A methionine, long and flexible, lies among the leucines, valines and alanines of a mostly helical site on our target, a DUF47 family protein from an Acidobacteriota bacterium. Charged side chains border the site, and a short loop adjoins it.

Here is the target: MRVMPKAAAGRLLMFKLAVLPPAVATLAEIIEASSRALVKAVEAMAEGDHVMEHLIEINRLEDEADRVNRQALAELFDTEKNAIELIKLKEIYEILESATDLCEDAANVIESVVVKNA

And here is our starting binder, a 74-residue miniprotein that meets it with two helices: MTEEERQRLLLRVIVVTERADIRAYLVRRVLERPAESEDGDPERLKRAVRILRRELREVLRRSDDELEEIEEAQ

In silico complex, binder last:
Amino acid sequence: MRVMPKAAAGRLLMFKLAVLPPAVATLAEIIEASSRALVKAVEAMAEGDHVMEHLIEINRLEDEADRVNRQALAELFDTEKNAIELIKLKEIYEILESATDLCEDAANVIESVVVKNA
Amino acid sequence: MTEEERQRLLLRVIVVTERADIRAYLVRRVLERPAESEDGDPERLKRAVRILRRELREVLRRSDDELEEIEEAQ
């Protein structure tokens, strides 16, 4: 049985964060762009148009998100001295990473359908 | 960054992430079986893709409305 994804980001409202690092905004932008590209891929599937260019864009965005996430985590562990703040920010990065992973997984499913029906 | 700006960014992150998760979930839910199937009915696949397109457009529209509301809040 499949369950709709829970609102994991709702946990962010429970955090009383002192600071939001710039990487948070950057990753959110990447997630939004990747999610829009996913919609474009499905639109292309429905129209019989070129799907692969949109999947390539999602892959590029996922690579960028991976790089930003790794750098953000390294900076977090190097600079944040408050263990509670470190845990909160680490959880935010995990939520953002999960979103990019889910977008990549969805793109892989689309690719499988496209290849199978080519 | 002001406290107001921080809260606005946090709300944006929540909306973007939740809506991205829902869209990714819908794609996988609808297409996972056709992606794994050896024998697919092409017309059934076309109908599934059209339904998926409609659902994704609705989620996108709603997320755009939510993001606009966040930007307009003071």

All the structures and outcomes we will see are computed, and none has been tested at the bench. Substitutions always belong to the binder, and each design is built on, and compared with, the best design so far.

We begin with Leu9Met/Leu31Met/Leu52Met. These leucines touch the target at Leu20 and Ala25, at Met45, and at Val42, respectively. The change is expected to hurt badly. No reliable binding arrangement emerges, so there are no new contacts to inspect; perhaps flexible methionine fills these spots less well than branched leucine.

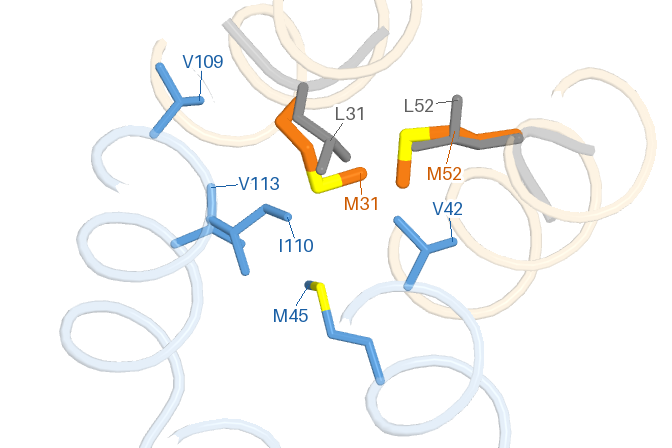
Leu31Met and Leu52Met near target Val42 and Met45, with old side chains gray, new ones orange and target residues blue. Each close-up shows one of several predicted models, with close polar atoms joined by dashes; a bond that most other predictions lack is treated as absent in the text.

Next is Arg12Met/Glu18Leu/Ser37Asp. Arg12 forms a salt bridge with target Glu32, Glu18 touches target Ala7, and the backbone of Ser37 hydrogen-bonds to target Lys116. This design comes out behind in the prediction. Leu18 finds target Pro5, but Met12 and Asp37 hold nothing steadily, so the lost polar contacts may outweigh the gain.

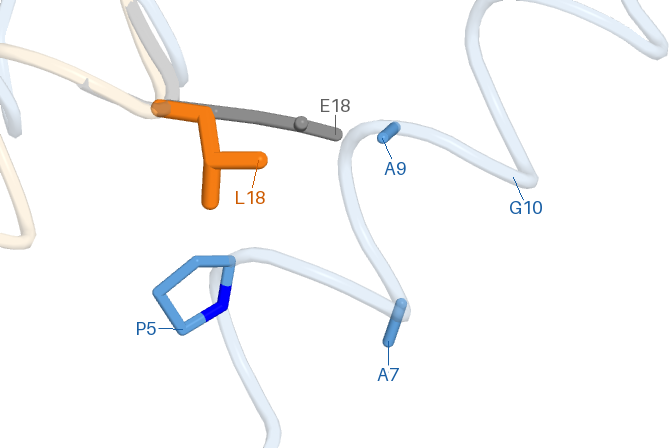
Glu18Leu beside target Pro5, Ala7 and Ala9.

Leu9Phe/Thr17Val/Glu18Ile alters residues that meet target Leu20 and Ala25, Ala99, and Ala7. The set is predicted to be neutral. Phe9 keeps the leucine's partners, Val17 only grazes the target, and Ile18 reaches target Pro5. Extra hydrophobicity here seems tolerated without being rewarded.

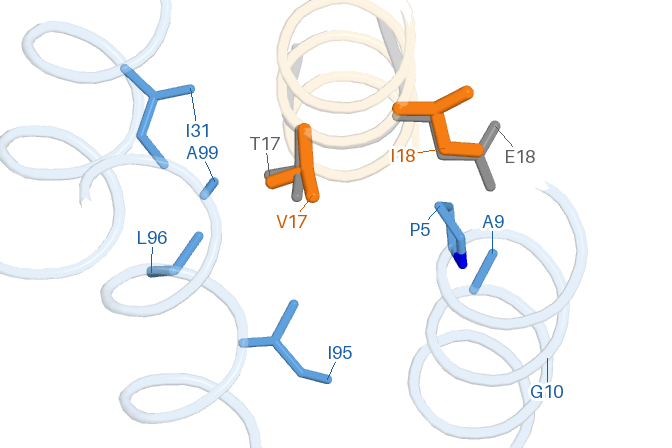
Thr17Val and Glu18Ile near target Pro5, Ile31 and Ala99.

In Arg28Glu/Glu36Leu/Leu67Gln, the arginine rests against target Asp105 and Ala106, while the other two just brush target Lys116 and Glu32. The prediction hardly moves. Glu28 keeps Ala106 but brings a negative charge near Asp105. Any repulsion may be offset by a new salt bridge from binder Arg12 to target Glu29.

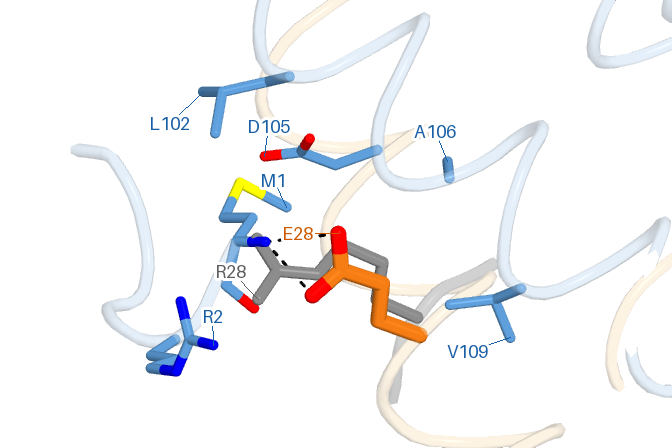
Arg28Glu beside target Asp105 and Ala106.

Now take Leu10Asn/Arg12Pro/Glu18Leu/Ile22Ser, which replaces the partners of target Leu12, Glu32, Ala7 and Met4. It is predicted to be deleterious. Asn10 hydrogen-bonds to the backbone of target Leu17, but the Arg12 salt bridge goes, and binder Arg6 and Leu9 slip off target Leu20. Proline, lacking a backbone NH, probably also disturbs the first helix.

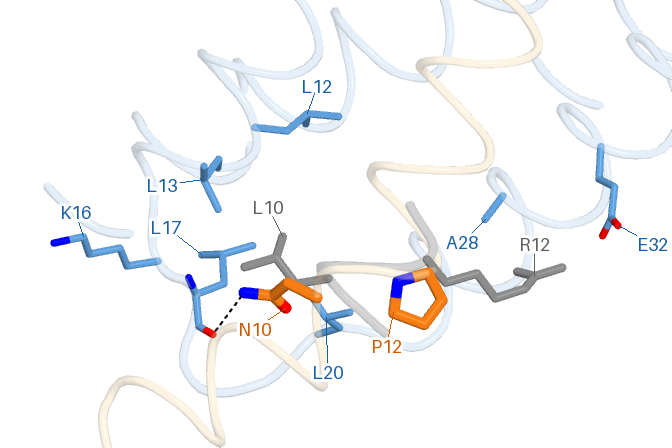
Leu10Asn and Arg12Pro with target Leu12, Leu17, Leu20 and Glu32.

Then comes Val16Asn/Ala35Leu/Leu52Ile. Val16 lies against target Ile31 and Glu32, Ala35 makes a backbone hydrogen bond to target Lys116, and Leu52 covers target Val42. The design falls far behind in the prediction. Leu35 adds contacts with target Ser112 and Val113, and Ile52 retains Val42. Asn16 trades nonpolar packing for a hydrogen bond to the backbone of target Ala28, possibly a poor exchange, though isoleucine's different shape could also matter.

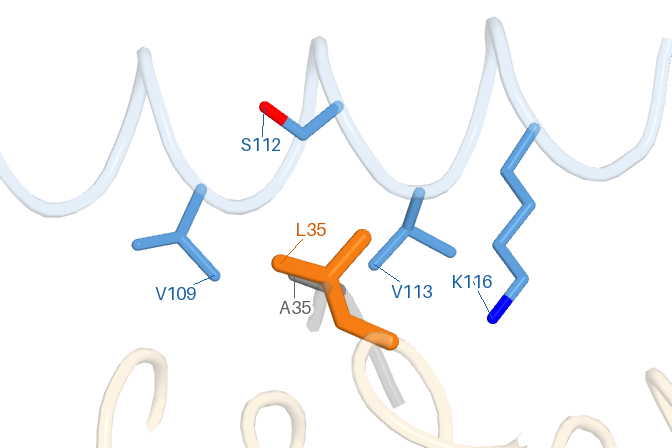
Ala35Leu near target Ser112, Val113 and Lys116.

Leu10Met/Ala24Gly/Val27Phe changes the residues touching target Leu12, Leu102, and the patch of Leu38, Ala106 and Ile110. The predicted effect is strongly deleterious. Met10 and Phe27 both reach more of the target, yet Gly24 and binder Asp21 lose target Leu102. Glycine may loosen the helix while the bulky ring pushes it away.

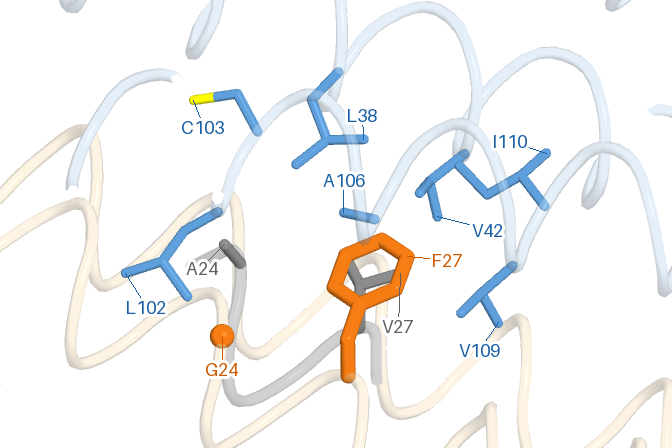
Val27Phe and Ala24Gly near target Leu38, Leu102 and Ile110.

With Leu10Met/Glu18Thr/Leu60Phe, we replace contacts to target Leu12, Ala7 and Arg36. This is expected to help, and all three substitutions carry forward. Met10 spans target Leu12 and Leu20, Thr18 skims target Ala9, and Phe60 has no lasting partner. Methionine's reach, or removing a charge from nonpolar surroundings, could explain the gain. It also suggests that Met10 was not the previous design's problem.

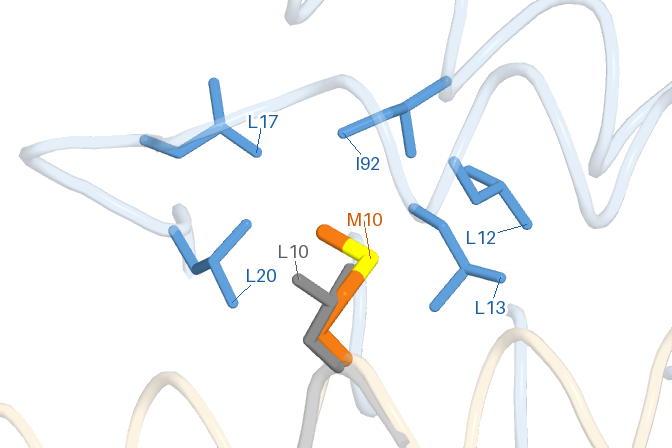
Leu10Met among target Leu12, Leu17 and Leu20.

On that background we try Met10Val/Tyr25Asn/Val49Glu/Leu52Met. Met10 bridges target Leu12 and Leu20, Tyr25 touches target Arg2 and Val3, Val49 meets target Met45 and Ala46, and Leu52 sits on target Val42. Expect this to hurt considerably. Val10 no longer reaches Leu20, Glu49 puts a charge against Met45, and Met52 leaves Val42. Nonpolar packing appears to suffer along both helices.

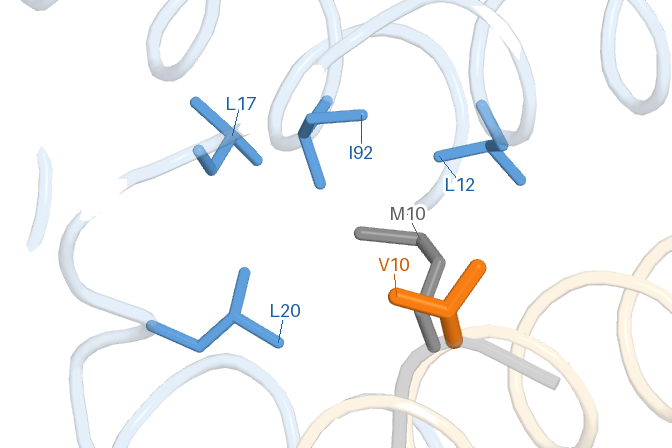
Met10Val with target Leu12 and Leu20.

Consider Ala20Asn/Arg23Tyr/Arg29Tyr/Leu52Met. Ala20 lightly touches target Ile31, Ser35, Ala99 and Cys103; Arg23 hydrogen-bonds to target Ser35 and touches Val39; Arg29 and Leu52 meet target Met1 and Val42. The prediction puts this far behind. Tyr23 loses the hydrogen bond, and Asn20 bonds to the backbone of Ala99 in a largely nonpolar hollow. Burying that amide may be costly, but Leu52 has also changed again, although Met52 keeps Val42 here.

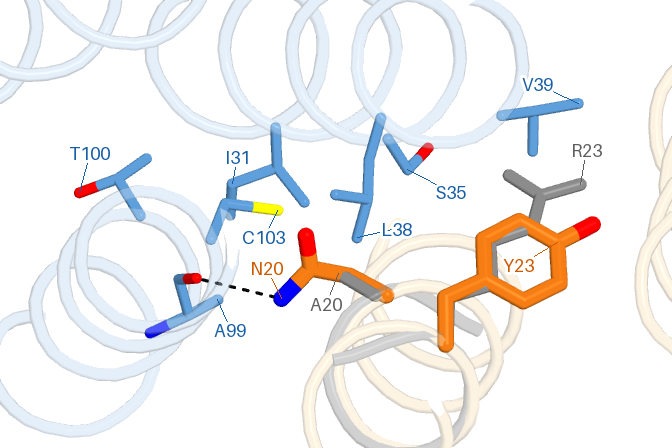
Ala20Asn and Arg23Tyr near target Ile31, Ser35, Val39 and Ala99.

Arg6Lys/Arg12Glu/Thr17Ala acts on the partners of target Leu20, Glu32 and Ala99. It comes out behind in the prediction. Lys6 keeps Leu20 and hydrogen-bonds to the target loop's backbone, but Glu12 cannot pair with Glu32, and Ala17 makes only glancing contact. The charge reversal and the smaller side chain are both plausible causes.

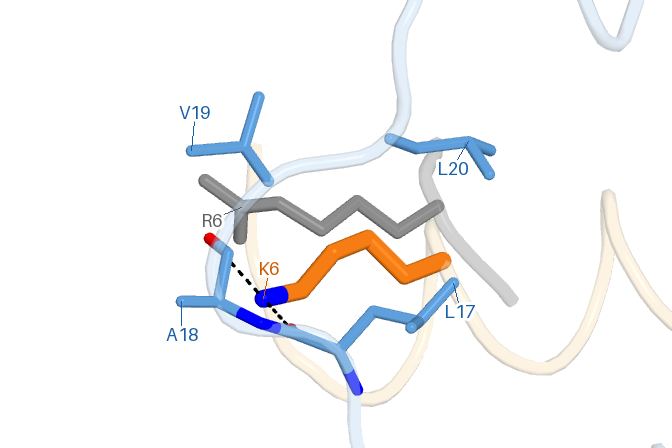
Arg6Lys beside target Leu17, Ala18 and Leu20.

We turn to Met10Leu/Thr17Ala/Tyr25His/Ser37Asp. The old residues touch target Leu12 and Leu20, Ala99, Arg2 and Val3, and, faintly, Lys116. This is expected to hurt a great deal. Leu10 gives up Leu20, Ala17 again sits loosely, His25 shifts to target Leu102, and Asp37 has no stable contact. Several small packing losses may be adding up.

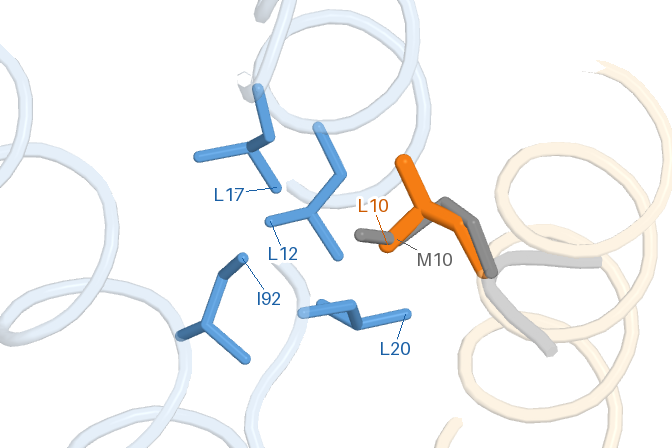
Met10Leu with target Leu12 and Leu20.

In Arg6Ser/Leu9Phe/Ala20Ile/Arg23Met, the first two positions share target Leu20, Ala20 sits lightly over the hollow at target Ile31 and Ala99, and Arg23 bonds to target Ser35. The predicted outcome is about even. Ile20 fills the hollow, Met23 lies along target Ser35, Leu38 and Val39, and Phe9 keeps its partners. That packing may balance the lost hydrogen bond and Ser6's weak hold on the loop.

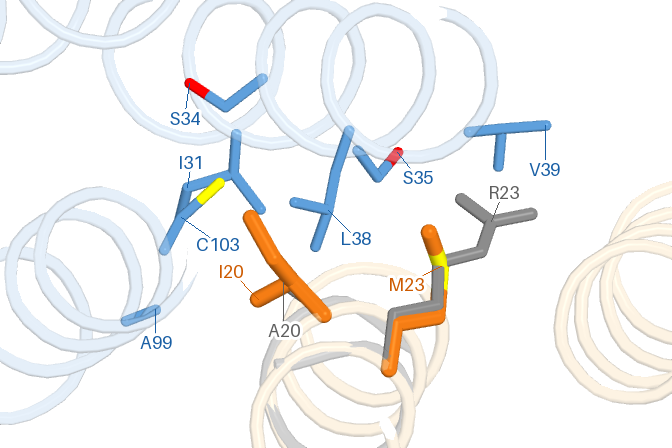
Ala20Ile and Arg23Met near target Ile31, Ser35, Leu38 and Cys103.

Now Ile14Ser/Asp21Val/Arg50Lys/Phe60Gln. Ile14 touches target Ala9, Leu12 and Leu13, Asp21 lies against target Leu102, and the other two lack steady partners. The combination is predicted to be beneficial and becomes the best design so far. Val21 nestles among target Pro5, Ala99 and Leu102, while Ser14 keeps only Leu13, and Lys50 and Gln60 remain unengaged. Removing a carboxylate from a greasy patch is the likeliest explanation, though it is not tested alone. The Arg12 salt bridge disappears too, so it seems dispensable.

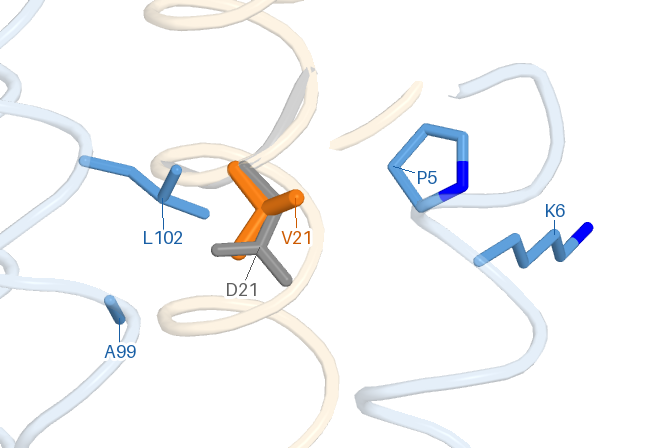
Asp21Val among target Pro5, Ala99 and Leu102.

From there we make Glu3Trp/Val21Trp/Ala24Met/Arg53His. Glu3 pairs with target Lys16, Val21 and Ala24 share target Leu102, and Arg53 pairs with target Glu43 and Glu47. The design lands far behind in the prediction. Trp21 reaches target Ala8 and Ile95, and Met24 reaches target Cys103 and Ala106, but the salt bridges at positions 3 and 53 vanish. Lost charge pairing and central crowding could both contribute.

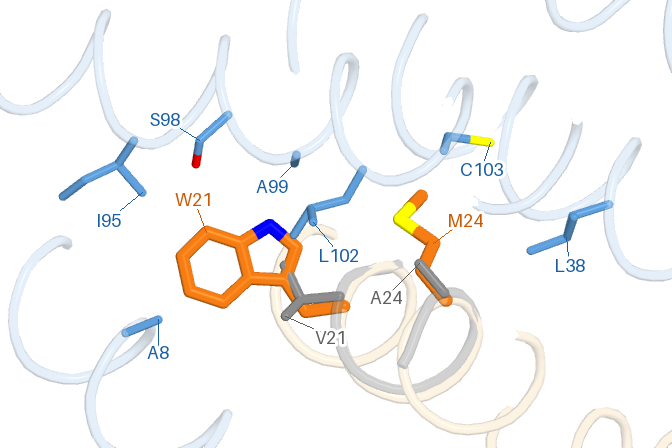
Val21Trp and Ala24Met near target Ile95, Ala99 and Leu102.

Arg19Glu/Val21Met/Arg28Phe replaces a salt bridge to target Glu32, the contacts around target Pro5 and Leu102, and those with target Asp105 and Ala106. It is predicted to be neutral. Met21 keeps the valine's partners and adds target Ala8 and Ser98, while Phe28 spreads to target Arg2, Leu102 and Val109. Glu19 loses the bridge, perhaps cancelling those gains.

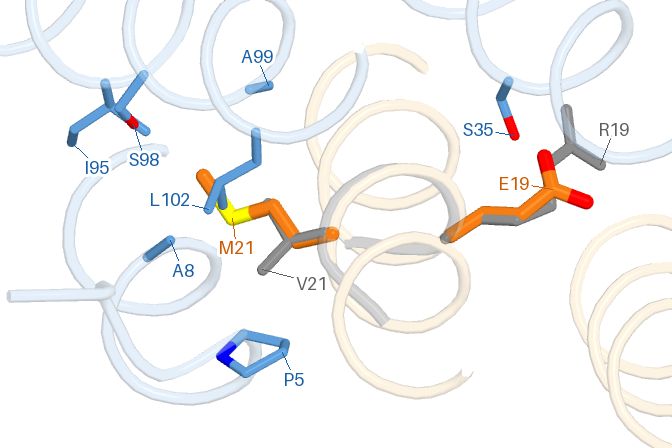
Val21Met and Arg19Glu near target Pro5, Ser35 and Leu102.

Take Ala20Leu/Leu31Phe/Leu52Lys/Glu66Pro. Ala20 and Glu66 only brush the target, near Ile31 and Lys6, while the leucines cover target Met45 and Val42. The effect is predicted to be severely deleterious. Leu20 fills its hollow and Phe31 adds target Val113, but Lys52 abandons Val42. A charge at that nonpolar spot and a proline in the second helix are the main suspects.

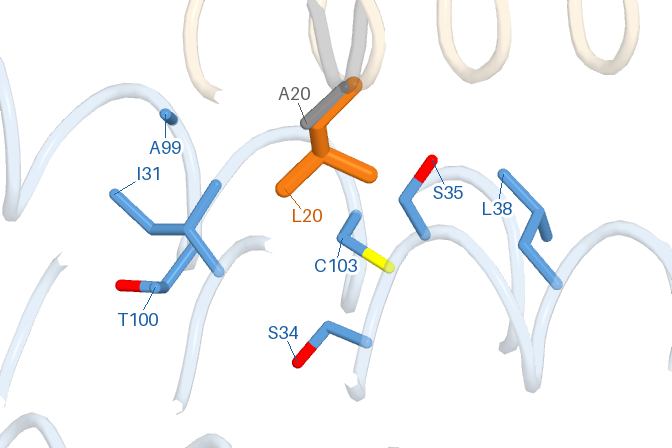
Ala20Leu among target Ile31, Ser35, Ala99 and Cys103.

Met10Glu/Leu31Tyr/Pro34Tyr/Leu52Lys changes residues touching target Leu12 and Leu20, Met45, Val113 (slightly) and Val42. This too is expected to hurt badly. Tyr31 adds target Ile110 and Val113, and the backbone of Tyr34 bonds to target Lys116. However, Glu10 loses Leu12 and Lys52 loses Val42, suggesting that charges suit neither hydrophobic patch.

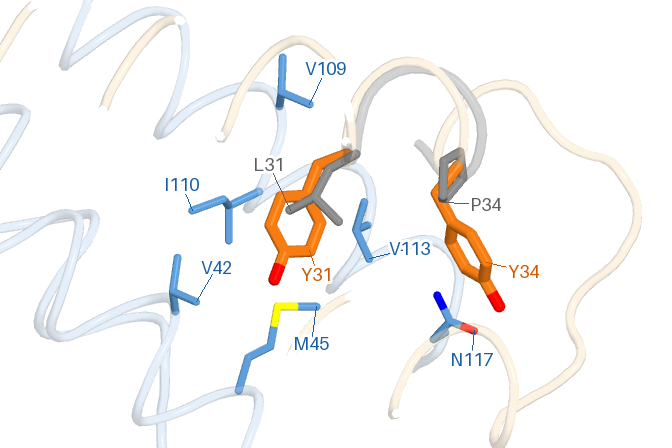
Leu31Tyr and Pro34Tyr near target Met45, Ile110 and Val113.

The best design overall carries Leu10Met/Ile14Ser/Glu18Thr/Asp21Val/Arg50Lys/Leu60Gln. It comes out ahead of the start in the prediction, with a confidently modelled interface.

Its sequence is: MTEEERQRLMLRVSVVTTRAVIRAYLVRRVLERPAESEDGDPERLKRAVKILRRELREVQRRSDDELEEIEEAQ

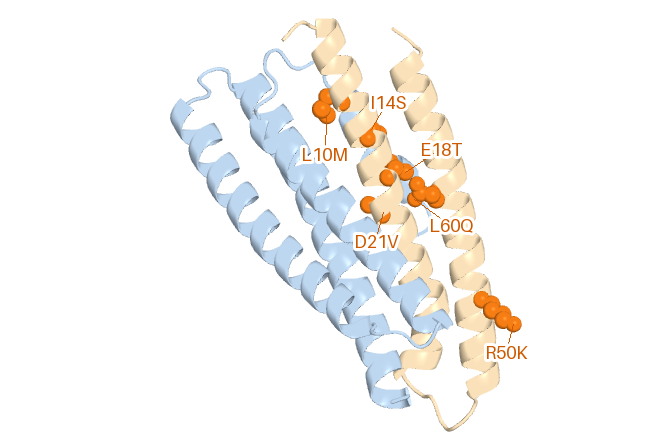
The whole final complex, with the target pale blue, the binder pale orange and side chains that differ from the start as orange spheres.

So what does this target want? Substitutions always came in groups, so these lessons are inferences. Along the binder's first helix, the predictions favor methionine at 10, spanning target Leu12 and Leu20, an uncharged residue at 18, and valine or methionine at 21 against target Pro5, Ala99 and Leu102. They favor keeping Val16, Thr17, Ala24, Val27 and Leu31 as compact packing residues, while positions 9, 20 and 28 can accept other hydrophobic side chains.

On the second helix, they favor Val49 against target Met45 and Leu52 against target Val42; every design that replaces Leu52 falls far behind, even with isoleucine or methionine. At the edges, they favor retaining binder Glu3 opposite target Lys16, and binder Arg53 and Arg57 by target Glu43. They disfavor charges on hydrophobic patches, proline or glycine within the helices, and large rings at 21, 27 or 31, even when those rings touch more of the target.